The starting design was an 89-residue minibinder that laid its second helix across a largely loop-built surface of 5-carboxymethyl-2-hydroxymuconate Delta-isomerase from Alphaproteobacteria. All structures and changes in binding described here were computed, not measured.

Target sequence: MPHVVIEYFTEDPLDRTAVLQTALDTAAGSGVMNRADIKVRLVPSEAILMGDGRSSFLHVTISMLTGRTDEAKLAVAQAMTGALRDLCPQIGAISTDIRDMNPACYKKSLAE

Starting binder sequence: SNHMTKPEIKAAIQEMIDVLILMRAGNPDDPEAQARLNEAKGKLYSVQDNMDDEEEASRKANKLQKIFDKLDEKYGKAAEAYAAAMAQQ

Predicted complex (target, then binder):
């Protein structure tokens, strides 16, 4: 149910498996979401133009149901950005945003 | 079918109790203990997040939070008493 979407662009090597695993582990270690519910994916950008002239980025959007405080959400964003910075020193800009999903309008279905 | 069974909920709560006891008896900042506590807390959000009835989910979440608060207060006071006793040696 928490969705972790990692949009990125880089011309340098990127260990995609390590990025996915690091993001999963960081989110699961946050204390505000269950590892079994977390869905992580990478989404490559075809091209970029950044206003400060950087040539690479990685942006994480974590969507989760309401019920966490802003303080807890900020802690997740700080941990995620820090962990991915440590893993990916070559990426010019790294950022994380936390978004609430409305529980009245969210459904999931899991195959058996 | 359901996302967490009653035994799984009880196990997650018991894990929190076990870790809180270890942290208060030893190093509360131990990274492994913090990771275990956070993992268990995260599982309890699955109870709230996966209930079909919003009012029932809210009641369950409130009940679980009250249990956590009571455990934290209970073991925090015991840890303070132990530390005070050790300081008098």
């Amino acid at each position: 149910m928490p969705h972790v979407v990692i949009e990125y662009f880089t011309e340098d090597p990127l260990d995609r498996t390590a990025v996915l695993q690091t993001a999963l582990d960081t989110a699961a270690g946050s204390g505000v979401m269950n590892r079994a519910d977390i869905k992580v994916r990478l989404v490559p950008s075809e091209a970029i133009l950044m206003g400060d002239g950087r040539s690479s980025f990685l942006h994480v959007t974590i969507s989760m149901l309401t019920g966490r405080t802003d303080e807890a959400k900020l802690a997740v964003a700080q941990a995620m950005t820090g962990a991915l910075r440590d893993l990916c020193p070559q990426i010019g800009a790294i950022s994380t945003d936390i978004r609430d999903m409305n529980p009245a309008c969210y459904k999931k279905s899991l195959a058996e | 079918s359901n996302h967490m069974t009653k035994p799984e909920i009880k196990a997650a709560i018991q894990e929190m109790i076990d870790v809180l006891i270890l942290m208060r008896a030893g190093n509360p900042d131990d990274p492994e203990a913090q990771a275990r506590l956070n993992e268990a807390k995260g599982k309890l959000y699955s109870v709230q997040d996966n209930m079909d009835d919003e009012e029932e989910a809210s009641r369950k979440a409130n009940k679980l939070q009250k249990i956590f608060d009571k455990l934290d207060e209970k073991y925090g006071k015991a840890a303070e008493a132990y530390a005070a006793a050790m300081a008098q040696q």

At one end of the interface, binder N38 hydrogen-bonded to the backbone of target G29 and lay against G29, S30 and G31. Binder K41 also touched G31, E39 formed a salt bridge with target R35, and G42 made a backbone hydrogen bond with target N34. Farther along, binder Y45 rested on target G31, V32 and R68, while S46 hydrogen-bonded to target N34 and D37. Binder D49 met target M1 and L65 and paired with R68, and N50 hydrogen-bonded to target K108.

## Candidate 1: D49Q+N50D

D49Q+N50D probably left the binder holding the target more tightly. In helix 2, Q49 gave up the aspartate's contacts with target L65 and R68, kept M1, and hydrogen-bonded to D37 and K108, as an amide that both donates and accepts can. D50 lost the bond to K108. Meanwhile binder Q48 picked up L65 and R68, and binder N2 reached target L110. The gain may have come from this redistribution as a whole. The candidate became the parent sequence.

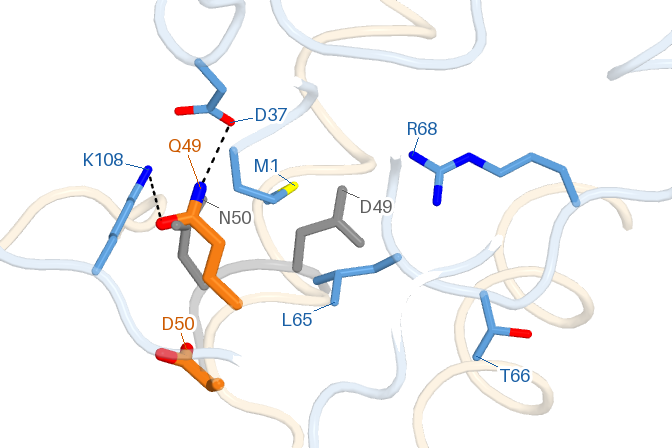
D49Q+N50D, with old side chains in gray, new ones in orange, and target residues including M1, D37, R68 and K108 in blue. Only one of the repeated predictions is pictured each time, with dashes for its possible hydrogen bonds; the text follows the consensus of the predictions, so the two can differ.

## Candidate 2: Y45W+Q48L+I67E

The predicted effect of Y45W+Q48L+I67E on binding was detrimental. No reliable pose emerged. In the parent sequence, Y45 lay on target V32 and R68, and Q48 hydrogen-bonded to R68 and the T66 backbone. Leucine could not supply those bonds, and tryptophan may have been too bulky. Binder I67, in helix 3, had made no lasting target contact. The edits were dropped.

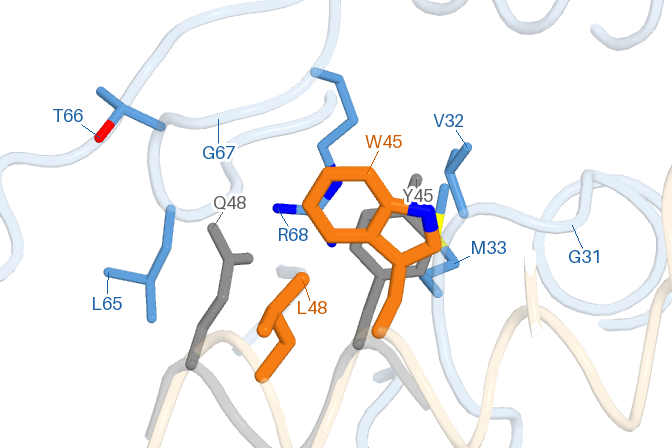
Y45W+Q48L near target V32, L65, T66 and R68.

## Candidate 3: G42L+Q48W

Scoring G42L+Q48W suggested much poorer binding, and the candidate could not be placed with confidence. Binder G42 had come close enough to target N34 for their backbones to hydrogen-bond, an approach a leucine side chain might obstruct. Tryptophan also replaced the amide that Q48 had offered to target T66 and R68. Neither edit was kept.

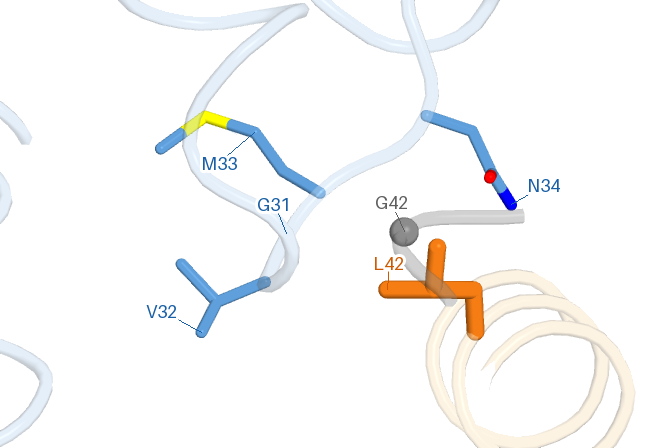
G42L beside target G31, V32, M33 and N34.

## Candidate 4: E39M+K43I+Q48M

Judged against the parent sequence, the modelled hold of E39M+K43I+Q48M was far looser. Its pose was uncertain. Three polar side chains on helix 2 became hydrophobic: E39 had paired with target R35, K43 had leaned on N34, and Q48 had bonded to T66 and R68. Greasy replacements plausibly suited these polar partners badly, though no single edit could be blamed. The parent sequence stood.

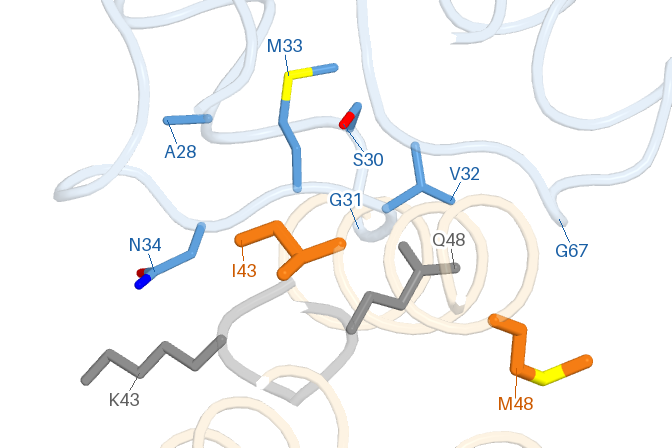
Q48M and K43I, laid onto the earlier design's pose, near target G31, V32, N34 and G67.

## Candidate 5: N27S+K41M+Q49D

What N27S+K41M+Q49D did to predicted binding was improve it greatly. The pose shifted. Restored D49 traded the glutamine's contacts with target M1, D37 and K108 for packing on L65 and a salt bridge with R68. M41 touched target G31 as lysine had, and an uncharged chain may have suited that exposed backbone better. Loop residue 27 stayed away from the target.

Binder Y45 regained G31, while the E39 salt bridge and the N2 contacts disappeared. The edits could not be credited separately, and all three were carried forward.

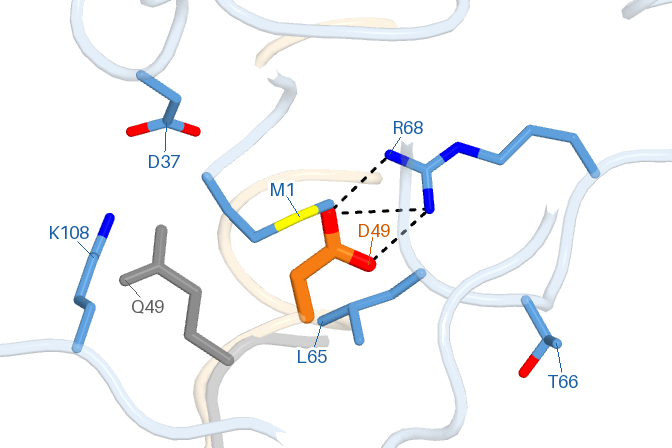
Q49D among target M1, D37, L65, R68 and K108.

## Candidate 6: D50H+E56G

D50H+E56G probably tightened the binder's grip. Where D50 had found no stable partner, H50 packed against target M1 and hydrogen-bonded to K108. An imidazole offers both a flat face and a nitrogen acceptor, which fitted this pairing of methionine and lysine. Loop position 56 made no steady contact before or after, but the salt bridge to target K107 passed from binder D52 to D53. Histidine was the more visible explanation, although it was not tested alone. This became the parent sequence.

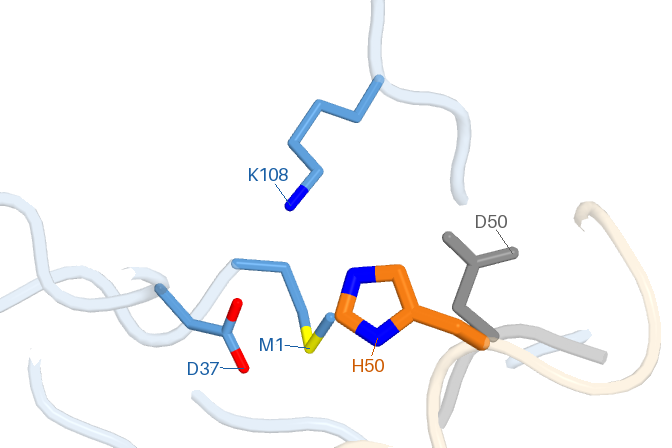
D50H with target M1, D37 and K108.

## Candidate 7: R24A+Y45M+H50I

The computed effect of R24A+Y45M+H50I was severely detrimental, and no trustworthy pose was found. Methionine removed the ring that Y45 had spread over target G31, V32 and R68, and isoleucine could not reproduce the H50 hydrogen bond to K108. Binder R24, in helix 1, had only grazed target S30, so the helix 2 edits seemed the likelier causes. All were discarded.

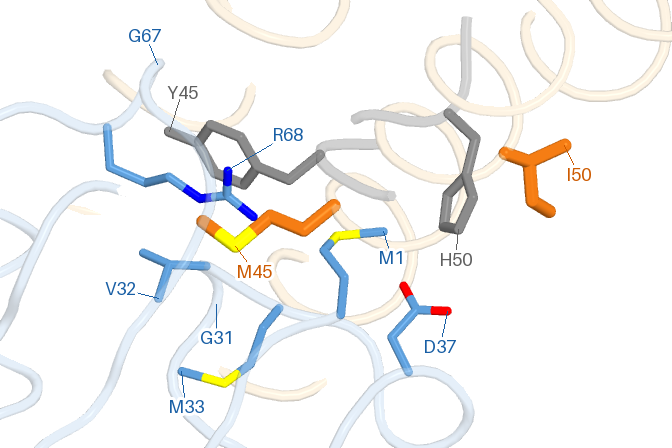
Y45M+H50I, laid onto the earlier design's pose, near target M1, G31, V32 and R68.

## Candidate 8: N38Q+D53Q

Scoring N38Q+D53Q pointed to much weaker binding. The model settled on no dependable arrangement. Binder N38 had fitted against target G29 to G31 and bonded to the G29 backbone, and an extra methylene could have carried its amide out of position. D53Q removed the charge that paired with target K107. These outwardly conservative edits were not retained.

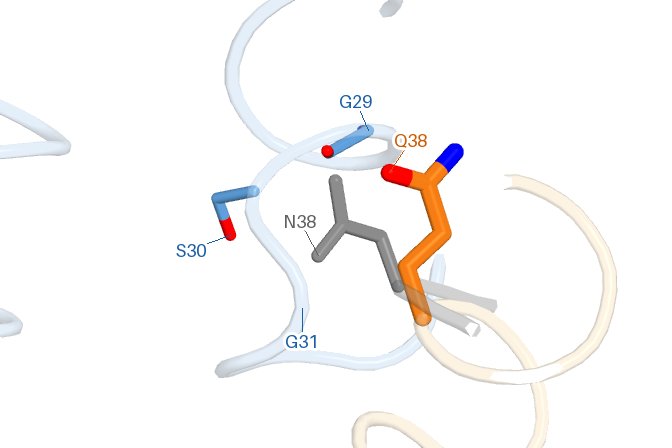
N38Q against target G29, S30 and G31.

## Candidate 9: M41I+Y45F

Compared with the parent sequence, M41I+Y45F had a looser predicted hold. I41 still touched target G31. F45 kept V32 and R68 but no longer reached G31, suggesting that the tyrosine hydroxyl extended the ring's coverage. Exchanging flexible methionine for branched isoleucine may also have cost something. The parent sequence was kept.

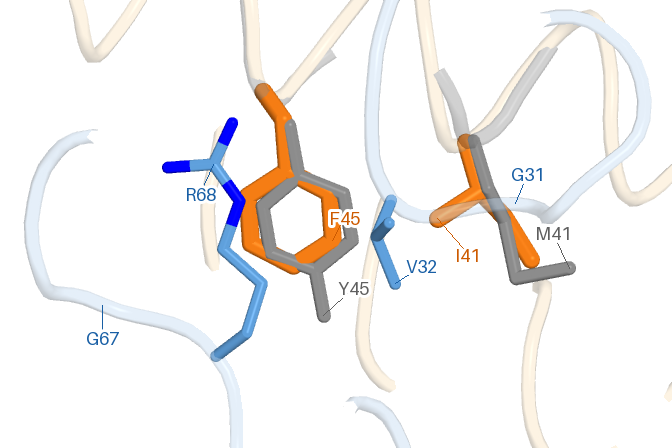
Y45F and M41I beside target G31, V32, G67 and R68.

## Candidate 10: K43D+H50L+D53A

K43D+H50L+D53A sharply reduced modelled binding. L50 preserved packing on target M1 but lost the hydrogen bond to K108, and A53 exchanged the K107 salt bridge for glancing contacts. D43 gained a hydrogen bond to target N34, and binder D52 met P103, but these apparently did not make up for releasing the neighboring lysines. The edits were set aside.

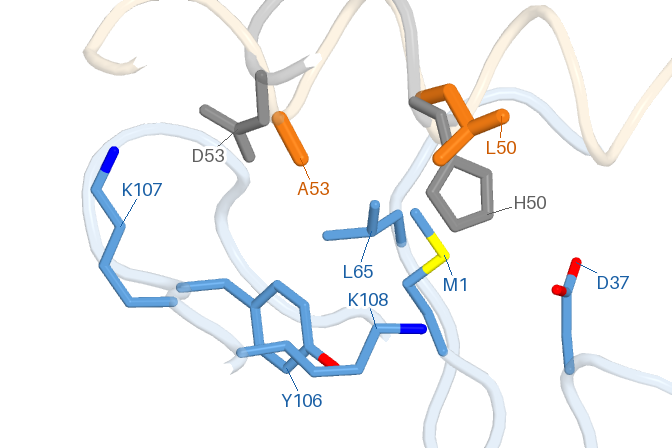
H50L+D53A near target M1, L65, Y106, K107 and K108.

## Candidate 11: S46T+D49F

S46T+D49F probably left the binder holding far less tightly. It had no convincing pose. Phenylalanine put a large neutral ring where D49 had paired with target R68 beside M1 and L65. Threonine retained a hydroxyl, but its added methyl might have disturbed the bond S46 made to target D37. Neither edit went forward.

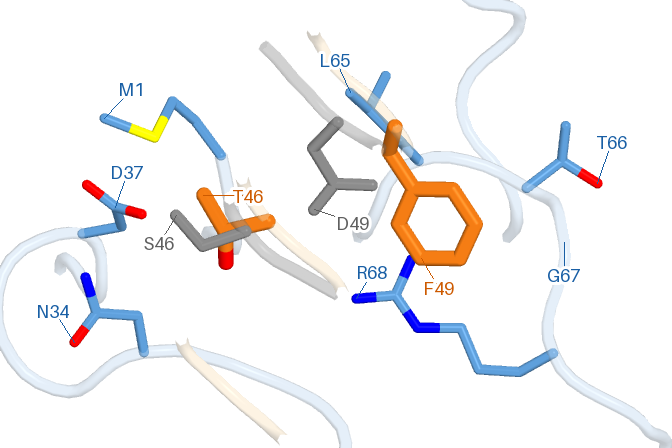
D49F and S46T near target M1, D37, L65 and R68.

## Candidate 12: V19A+H50N

The effect of V19A+H50N on binding was predicted to be unfavorable. N50 still hydrogen-bonded to target K108 but no longer packed on M1, and a new salt bridge from binder E54 to K108 did not rescue the candidate. This suggested that histidine supplied useful surface as well as a bond. However, V19A, in helix 1 and away from the target, could have affected the fold. The parent sequence remained.

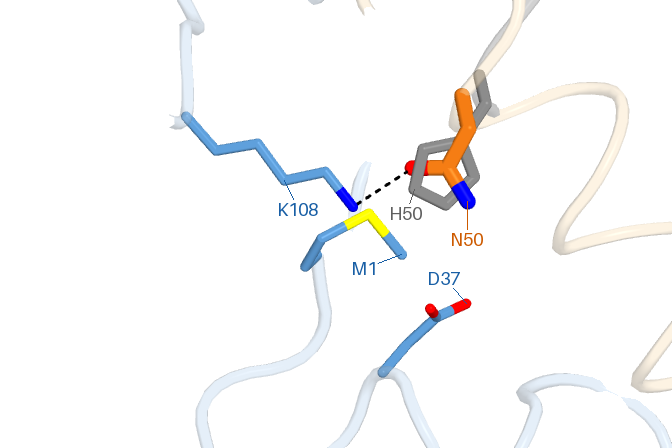
H50N with target M1, D37 and K108.

## Candidate 13: Y45T+H50Y

Scoring Y45T+H50Y indicated far poorer binding. T45 reached only target V32, giving up G31 and R68. Y50 spread over target M1, L65 and K108 and hydrogen-bonded to the M1 backbone instead of K108. Its broader contact did not save the candidate, and whether it helped or hurt was obscured by the lost ring at 45. Both edits were dropped.

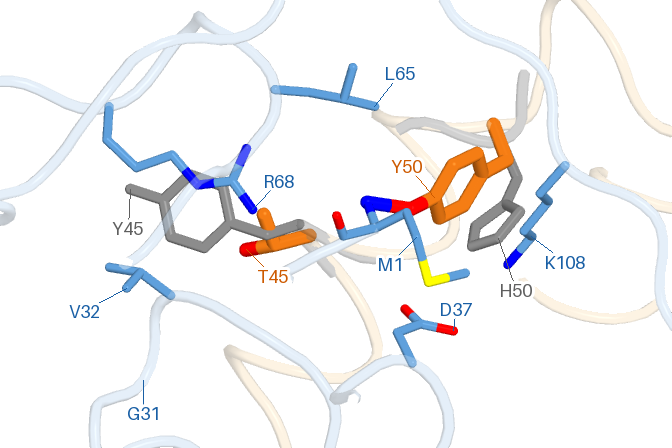
H50Y and Y45T with target M1, G31, V32, L65, R68 and K108.

## Candidate 14: K43E+D49E

Set against the parent sequence, the computed grip of K43E+D49E was looser. E49 kept the R68 salt bridge and the L65 contact but lost target M1, so the shorter aspartate may have fitted more snugly. Position 43 merely brushed target N34 with either charge, and its contacts explained little. The candidate was not adopted.

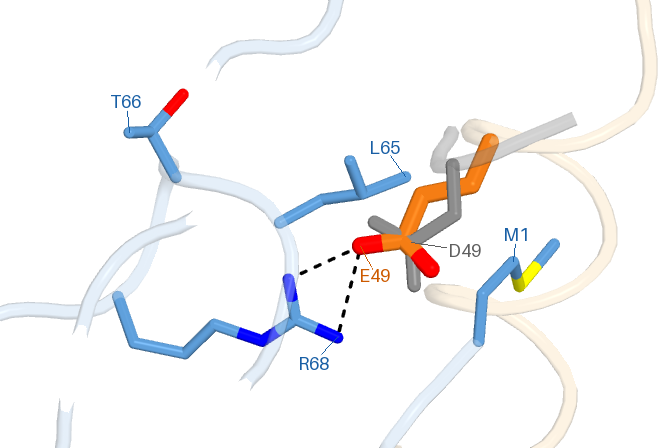
D49E with target M1, L65, T66 and R68.

## Candidate 15: R24Y+S46M

What R24Y+S46M did to predicted binding was reduce it greatly. M46 lay against target N34 and D37, replacing serine's hydrogen bond to D37 with nonpolar bulk beside a carboxylate. Binder H50 switched its hydrogen bond from K108 to D37, so the disturbance seemed to spread along the helix. Y24 lost the arginine's faint contact with target S30. The parent sequence was unchanged.

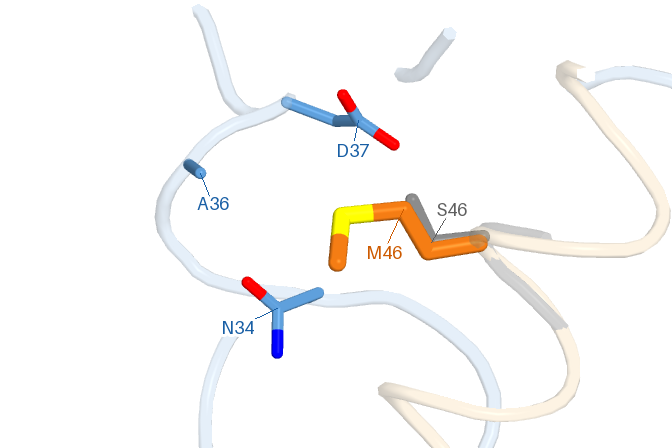
S46M beside target N34, A36 and D37.

## Candidate 16: N38S+Y45V+S46A

N38S+Y45V+S46A probably weakened binding a great deal, and its placement was unresolved. Each edit shrank an interface side chain: the amide that reached target G29, the ring over G31, V32 and R68, and the hydroxyl bonded to D37. Their individual costs could not be separated, and none was kept.

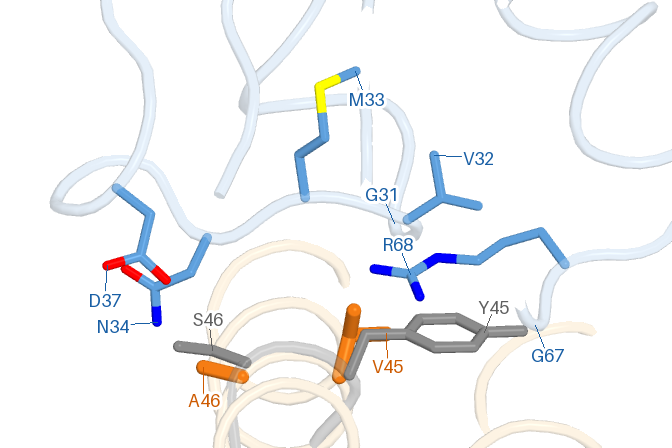
Y45V+S46A near target G31, V32, D37 and R68.

## What the target wanted

The best design was candidate 6, which differed from the start by N27S+K41M+N50H+E56G. It was predicted to bind far better than the starting design, through a confidently modelled interface.

Final binder sequence: SNHMTKPEIKAAIQEMIDVLILMRAGSPDDPEAQARLNEAMGKLYSVQDHMDDEEGASRKANKLQKIFDKLDEKYGKAAEAYAAAMAQQ

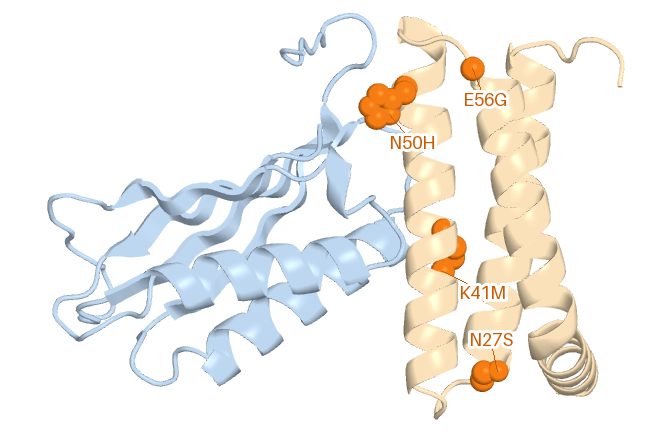
The final complex, with the target in pale blue, the binder in pale orange, and side chains differing from the start as orange spheres.

The predictions favored one face of helix 2, with close-fitting side chains at one end and partners for basic residues at the other. Along the target's G29 to V32 stretch, they favored asparagine at binder position 38 for the backbone hydrogen bond, methionine at 41 against G31, and tyrosine at 45 spanning G31, V32 and R68. Beyond these came a small hydroxyl at 46 for target D37, a short acid at 49 for R68, histidine at 50 for both M1 and K108, and aspartate at 53 for K107.

Because edits came in groups, these preferences were inferences, and position 49 also accommodated glutamine in an earlier improved design. The predictions argued against replacing Y45, lengthening N38 or D49, adding bulk at 42 or 46, and neutralizing D53. Most consistently, they disfavored trading hydrogen bonds and salt bridges at 46, 48, 49, 50 and 53 for hydrophobic side chains.